# Side-chain swaps in a minibinder against a DUF5655 protein

The binder covered a mostly helical surface of a DUF5655 domain-containing protein from Bdellovibrionota, where nonpolar and aromatic side chains lay among charged ones beside a glycine-rich loop. The binder itself had 68 residues and met this surface through two helices and the loops at either end of its chain.

Target sequence: MSLKKYLAKKDSRLQVLIKEEKTSKKEIDDLFAIVHRDIKSSEEASNLNLDWQFGIAYNAALKLCVIPIRASGVRVTGGPHHYISILCLPYYLGERFEKDAIYLNRCRRVRNRVEYHSVGGVSESDVKELIEFCKELLDSVNEWIYANHTELMK

Starting binder sequence: KSLRDLTPEELAEAKEGFLEVLDYVLEINEKFEEENGGELSPDAFDSEDEYFNYYEEKLREKFGEFDF

The predicted pose of the binder on its target:
């Protein structure tokens, strides 16, 4: 089932939010490099600013949603890119990741809140939870790439 | 207090909120096409930032500053 058909089952109007665009091994390698850097940076920034750590970890999680989309020769072209990229996660990785997409959407809303207003809007446990989630999702995305896009492996 | 460990009821509510934003994004697209005669795309704006800000402004008006 194509991504367009998957989105059309949710709502027939979603098909206009994506387009085909070839990717390269280098682009995918660069995305993984950003993920690894941001996970490490988020861990090393401990206790200086929880809002900043959360934002870095969130950026890593977002890129992990983007990797399957780009690896499949698709680009999100319409709508709010973060939201749509997160929505697509269960399509690529499987229905069991629906709760993970819902979790990431909650993180996206928290990140929006802390960037605008907030001292103390994010707890240390929220940061730890998101960093651990990034590591788990990274493993899942790597496994997915290995199974579906061996030509993009290092 | 966990963002991740949700009861089935909390998960259903979070899913509804997630999908509600989607319906409105599609309404934004439809209204733009009706008013301007063309697809809502980055090409309709002077920059990509203006394109994304168009969505953000509409979402903020609909859902409040922090709930989209």
């Amino acid at each position: 089932m194509s991504l367009k058909k998957y989105l059309a089952k949710k709502d027939s109007r979603l098909q206009v939010l994506i387009k085909e665009e070839k990717t390269s091994k280098k682009e995918i390698d660069d995305l993984f490099a950003i993920v690894h850097r941001d996970i490490k940076s988020s861990e090393e920034a401990s206790n200086l600013n929880l809002d900043w750590q959360f934002g870095i970890a969130y950026n890593a999680a977002l890129k992990l949603c983007v990797i399957p989309i780009r690896a499949s020769g698709v680009r999100v072209t319409g709508g709010p890119h973060h939201y749509i990229s997160i929505l697509c996660l269960p399509y690529y990785l499987g229905e069991r990741f629906e709760k993970d997409a819902i979790y990431l959407n909650r993180c996206r809303r928290v990140r929006n809140r802390v960037e605008y207003h907030s001292v103390g809007g994010v707890s240390e446990s929220d940061v730890k939870e998101l960093i651990e989630f990034c590591k788990e999702l990274l493993d899942s995305v790597n496994e997915w790439i290995y199974a579906n896009h061996t030509e993009l492996m290092k | 207090k966990s963002l991740r460990d949700l009861t089935p009821e909390e998960l259903a509510e979070a899913k509804e909120g997630f999908l509600e934003v989607l319906d409105y994004v599609l309404e934004i697209n439809e209204k733009f096409e009706e008013e301007n005669g063309g697809e809502l795309s980055p090409d309709a704006f002077d920059s990509e930032d203006e394109y994304f800000n168009y969505y953000e402004e509409k979402l903020r008006e609909k859902f409040g500053e922090f709930d989209f």

All structures and binding outcomes described here came from computation, and none was measured. Each candidate was built from, and compared with, the best design up to that point, called the working design.

## 1. V25I + E30D

Predicted binding was stronger with V25I + E30D. In the binder's first helix, Val25 had rested against target Pro80, and the larger isoleucine also reached Leu17 and Tyr83. Asp30, though shorter than glutamate, kept the salt bridge to target Arg13. Fuller nonpolar packing was a plausible cause, but neither swap was tested alone. Both were carried forward.

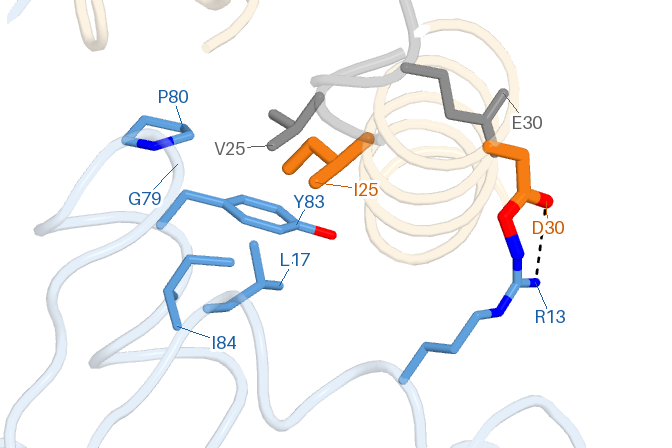
V25I + E30D near target Arg13, Leu17, Pro80 and Tyr83, with old side chains gray, new ones orange and target residues blue. These views use one predicted model apiece and draw its polar contacts as dashes; only those that persist from model to model count as bonds in the text.

## 2. K15R

K15R underperformed in silico and was dropped. Lys15, in the first helix, had both formed a salt bridge with target Glu98 and lain against Ile102. Arginine preserved the charge pairing but lost Ile102, suggesting that lysine's flexible hydrocarbon stem mattered as well as its charge.

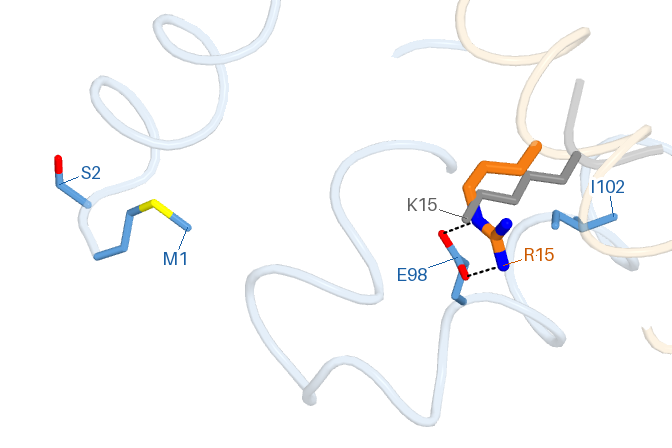
K15R with target Glu98 and Ile102.

## 3. L3V + R4S

L3V + R4S gave a predicted loss and was discarded. In the binder's N-terminal loop, Leu3 had nestled among target Phe54, Tyr103, Val110 and Asp126, while Arg4 lay along Tyr103, Glu129 and Phe133 and paired with Glu136. Valine reached only target Lys99, Tyr103 and Arg106, and serine merely grazed Lys99. The pose shifted, and the loop's hydrogen bonds to Glu129 disappeared. Shortening both side chains probably loosened this anchor.

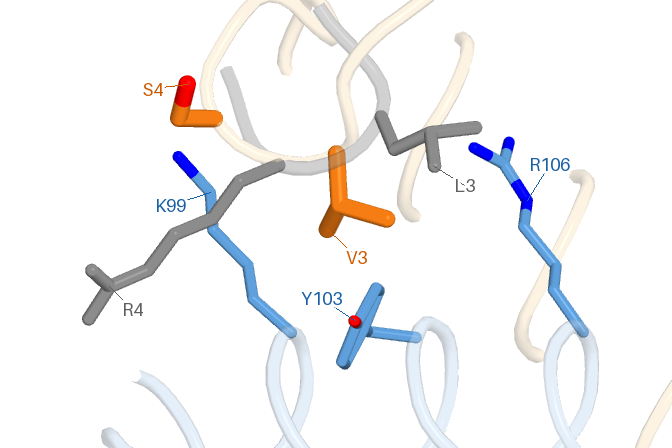
L3V + R4S with target Lys99, Tyr103 and Arg106, the old binder laid onto the new pose.

## 4. D23I + L26M

Predicted binding was much weaker with D23I + L26M, so the working design stood. Position 23 of the first helix made no lasting target contact as either residue. Leu26 had touched target Leu14, and methionine added Asp11 and Arg13. These contacts did not explain the loss, and it could not be assigned to either swap.

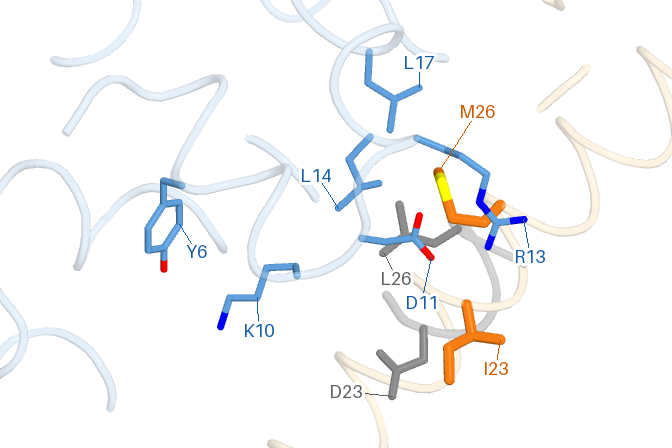
D23I + L26M with target Tyr6, Asp11, Arg13 and Leu14.

## 5. L40V

L40V left predicted binding essentially unchanged and was not kept. Leu40, in the loop between the binder's helices, had only brushed target Val16, and the shorter valine made no steady contact. There was apparently little to lose here.

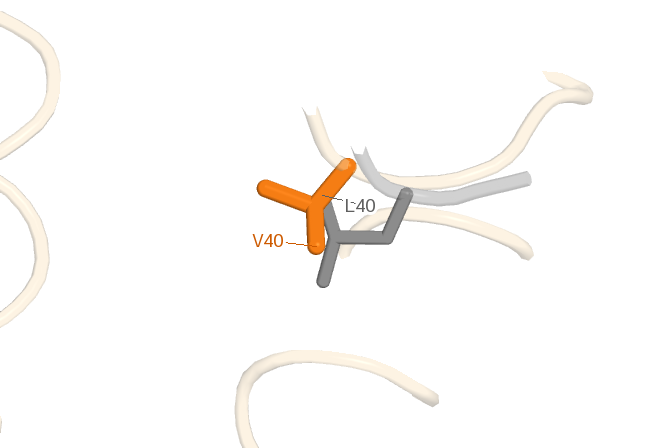
L40V, with no target residue close enough to be drawn.

## 6. F68M

F68M produced a predicted gain and joined the working design. Phe68, the binder's last residue, had leaned on target Pro80. Methionine lay against both Gly79 and Pro80, and its backbone formed hydrogen bonds with the backbone of target His81 and His82. A flexible, unbranched side chain may have let the chain end settle where a rigid ring could not.

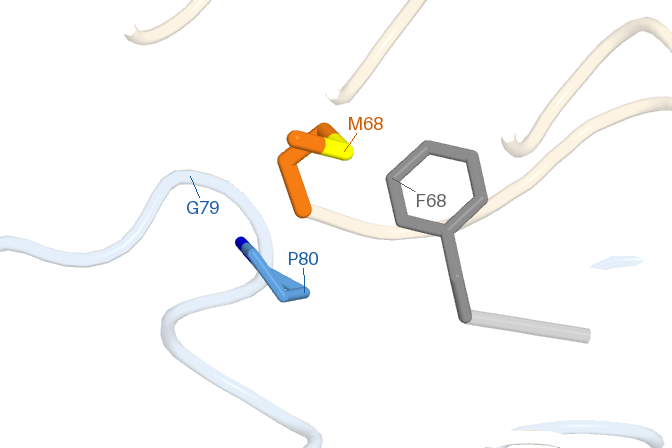
F68M with target Gly79 and Pro80, the old binder laid onto the new pose.

## 7. D5Y

D5Y was predicted to be tolerated, without benefit, and was set aside. Asp5, in the N-terminal loop, had scarcely reached target Glu129, whereas tyrosine rested against it. However, binder Leu3 lost its backbone hydrogen bond to Glu129 and Arg4 lost its packing there, so the changes may have cancelled.

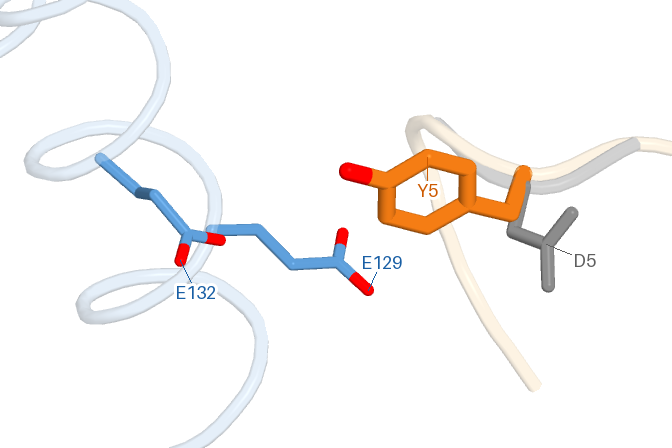
D5Y with target Glu129 and Glu132.

## 8. V21L

V21L was expected to hurt binding, and valine stayed. Both residues met target Tyr83 from the first helix. Elsewhere, binder Phe66 lost touch with target Arg108, Asp67 lost its hydrogen bond to His82, and Leu3 left Asp126. The longer leucine may have disturbed the seating of the binder's tail, although its own contact gave no explanation.

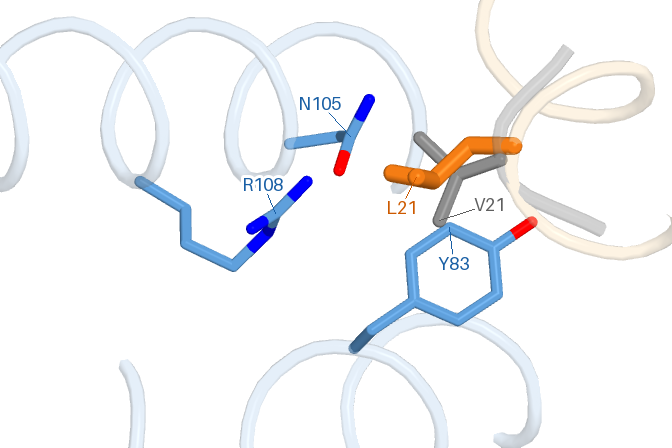
V21L with target Tyr83, Asn105 and Arg108.

## 9. E33T

E33T made no real difference in silico and was not adopted. Glu33, in the first helix, had been in only marginal contact with target Arg13, and threonine had no stable partner. Despite its complementary charge, the glutamate seemed to contribute little.

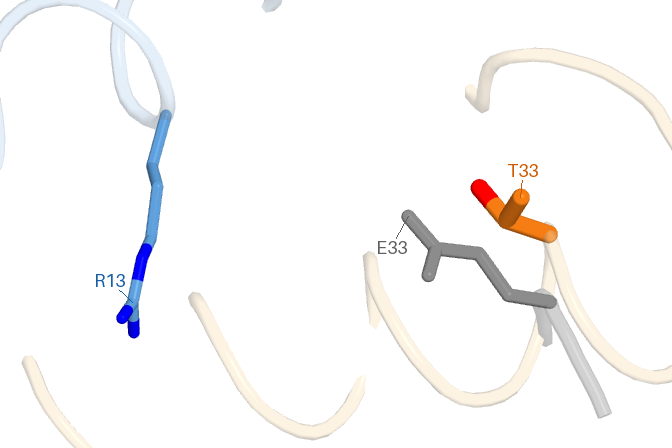
E33T with target Arg13.

## 10. V21L + L26R

A large predicted loss followed V21L + L26R, and neither swap was retained. Leu21 again met target Tyr83, with the same tail contacts lost. Binder Leu26 had lain against target Asp11 and Leu14, with a backbone hydrogen bond to Arg13; arginine traded all this for a salt bridge to Asp11. Because V21L alone had cost less, L26R probably added to the damage, the ion pair being a poor substitute for the lost contacts.

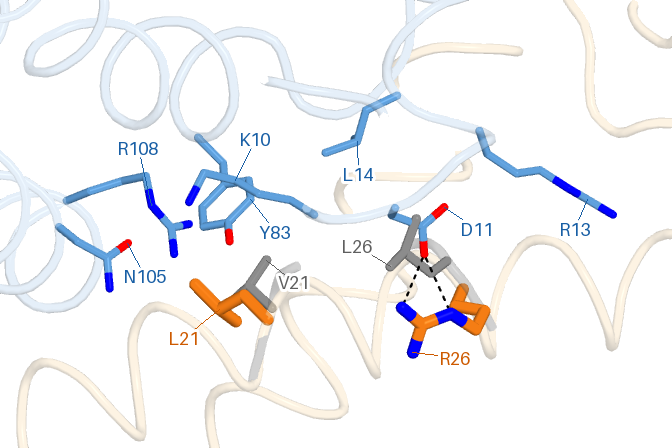
V21L + L26R with target Asp11, Arg13, Leu14 and Tyr83.

## 11. R60Y

With R60Y, predicted binding stayed about level, and the working design was unchanged. Arg60, in the second helix, had just skimmed target Tyr116. The new aromatic ring found no steady partner, consistent with a position at the margin of the interface.

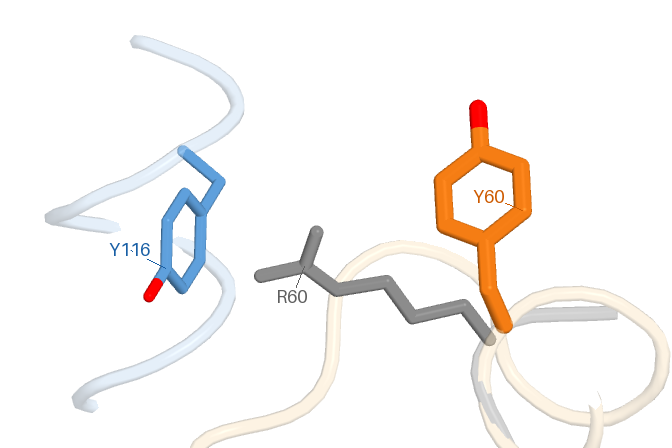
R60Y with target Tyr116.

## 12. K15N + F66T

K15N + F66T was predicted to be damaging and was rejected. Asparagine at binder position 15 still touched target Ile102 but, being neutral, could not form the salt bridge to Glu98. In the C-terminal loop, Phe66 had lain against target Arg108, and the small threonine made no lasting contact. Either loss could have been responsible.

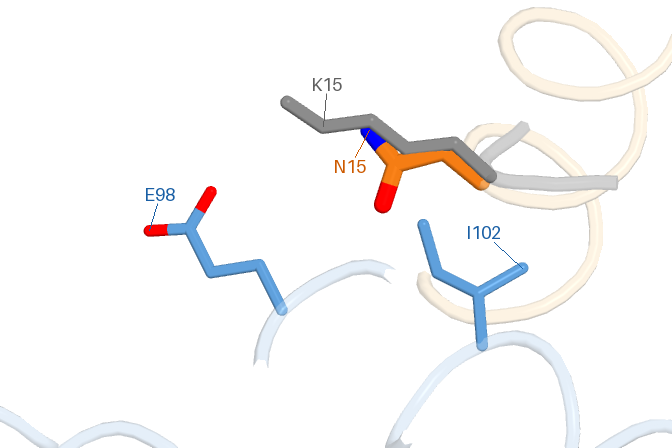
K15N with target Glu98 and Ile102.

## 13. N29I

N29I outperformed the working design in silico and replaced it. Asn29, in the first helix, had hardly engaged target Arg13, whereas isoleucine settled against Leu17. Lying one helical turn from binder Ile25, it probably extended the nonpolar face that covered this target leucine.

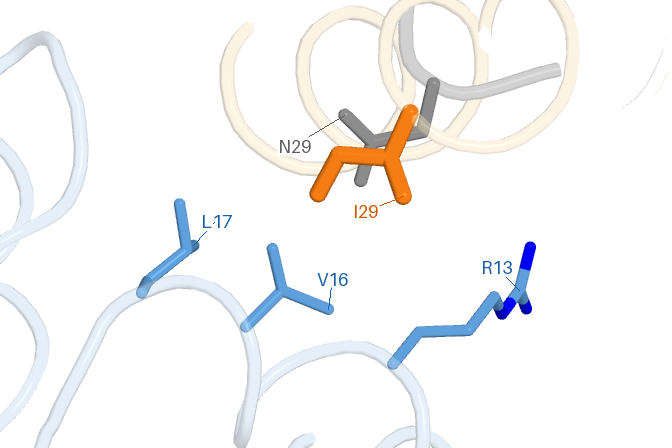
N29I with target Arg13, Val16 and Leu17.

## 14. V21S + L22M

V21S + L22M underperformed badly in silico and was abandoned. In the first helix, serine kept position 21's contact with target Tyr83 and added a hydrogen bond to Arg108. Binder Leu22 had fitted against target Tyr6, Tyr83 and Leu87; methionine exchanged Tyr6 for Lys10 and Leu14 and lost the backbone hydrogen bond to Tyr83. A poorer fit around Tyr83 was plausible, but the swaps' effects could not be separated.

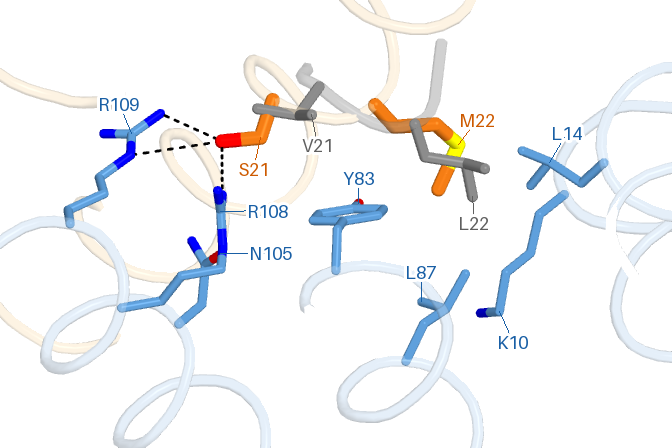
V21S + L22M with target Lys10, Leu14, Tyr83, Leu87 and Arg108.

## 15. R4Y + E65D

R4Y + E65D was predicted to be neutral and was not carried forward. Tyrosine at binder position 4 preserved arginine's contacts with target Tyr103, Glu129 and Phe133. It gave up the Glu136 salt bridge but touched Lys99 and hydrogen-bonded to Asp100. In the binder's tail, Asp65 met target Tyr116 as glutamate had. Size may therefore have mattered more than charge at position 4.

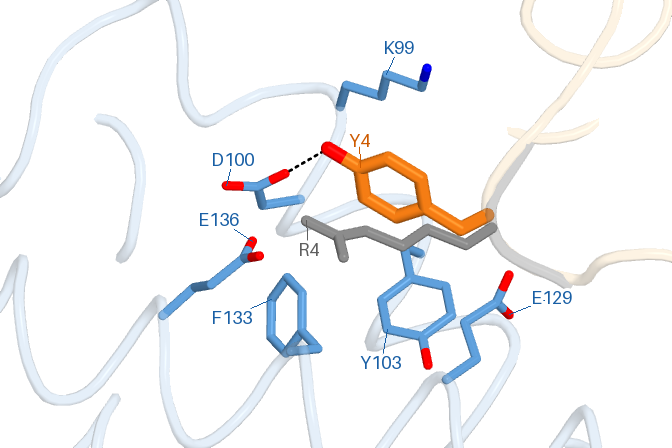
R4Y with target Lys99, Asp100, Tyr103, Glu129, Phe133 and Glu136.

## 16. F18M + L26V

Neither a predicted gain nor a loss came from F18M + L26V, and the working design stood. In the first helix, Met18 retained phenylalanine's contacts with target Tyr83, Leu87, Ile102 and Asn105 but missed Ile86 and Ala101. Val26 touched target Lys10 and Arg13, as leucine had in this working design. New contacts from binder Lys15 and Asp23 to the target's N-terminal segment may have offset the lost packing.

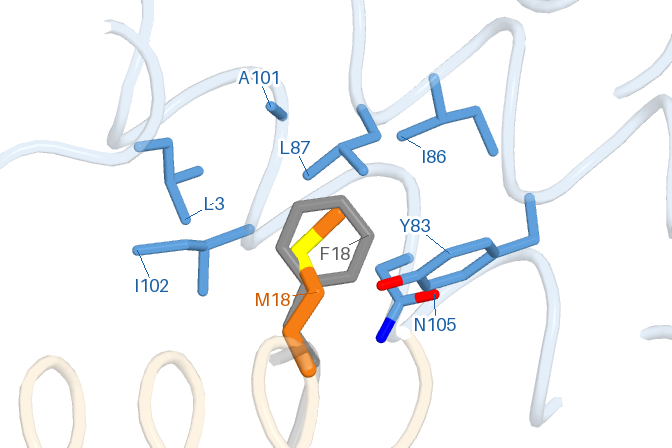
F18M with target Tyr83, Ile86, Leu87, Ala101, Ile102 and Asn105.

## 17. L11I

L11I weakened predicted binding and was not kept. Both isomers, early in the first helix, met target Lys99 and Ile102. Nearby contacts rearranged, however: binder Ala14 gained target Ile102, while Lys15 lost it, Phe18 lost Ile86, and Leu22 lost its backbone hydrogen bond to Tyr83. Isoleucine's branching close to the backbone may have nudged the helix out of position.

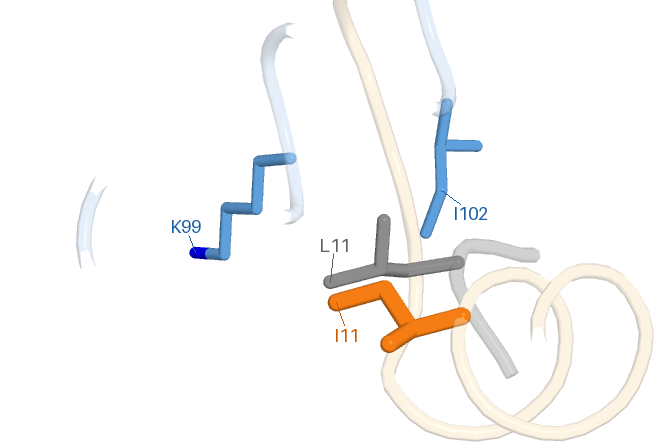
L11I with target Lys99 and Ile102.

## 18. L6S

The L6S candidate showed a predicted loss, so leucine remained. Leu6, in the N-terminal loop, had rested against target Arg106, and serine replaced that contact with a hydrogen bond. Covering the arginine with a nonpolar group was apparently worth more than a polar bond that water could also supply.

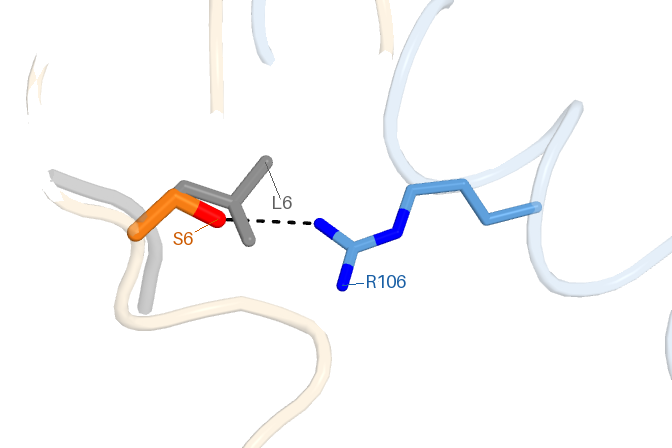
L6S with target Arg106.

## The best design and what the target favors

The best design was candidate 13, which carried V25I + E30D + N29I + F68M. Its predicted binding was far stronger than that of the starting binder, and its interface was modelled with confidence.

Final binder sequence: KSLRDLTPEELAEAKEGFLEVLDYILEIIDKFEEENGGELSPDAFDSEDEYFNYYEEKLREKFGEFDM

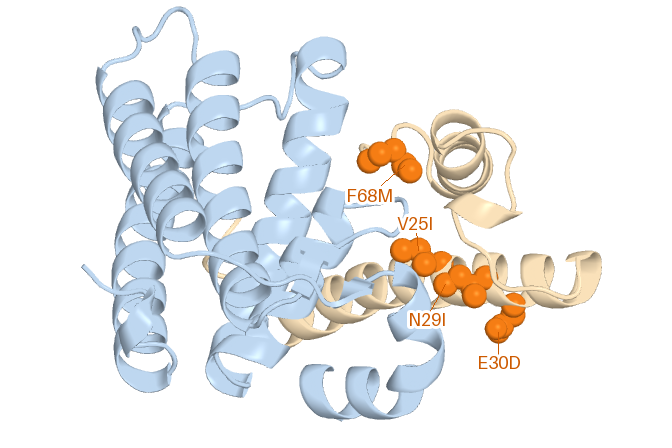
The final complex, with the target pale blue, the binder pale orange and side chains that differ from the start as orange spheres.

The predictions favored a nonpolar face along the binder's first helix. Phe18, Val21 and Leu22 gathered around target Tyr83, while isoleucines at 25 and 29 covered target Leu17. Shape mattered, with leucine preferred to isoleucine at 11 and valine to leucine at 21. Methionine at 18 and valine at 26 were tolerated together. Flanking this face, binder Lys15 paired with target Glu98 while touching Ile102, and an acidic residue at 30 paired with target Arg13.

At the binder's N-terminus, the predictions favored Leu3, a large residue at 4 and Leu6, set against target Tyr103, Phe133 and Arg106. At its C-terminus they favored methionine at 68 beside target Gly79 and Pro80, with Phe66 and Asp67 engaging target Arg108. Swaps at the peripheral binder positions 5, 33, 40 and 60 changed little.

The changes to avoid, by these predictions, were shortening binder positions 3 and 4 together, replacing Lys15, and trading nonpolar contact for a polar bond at 6 or 26. Methionine at 22 or 26 also called for caution, although each appeared only alongside another swap.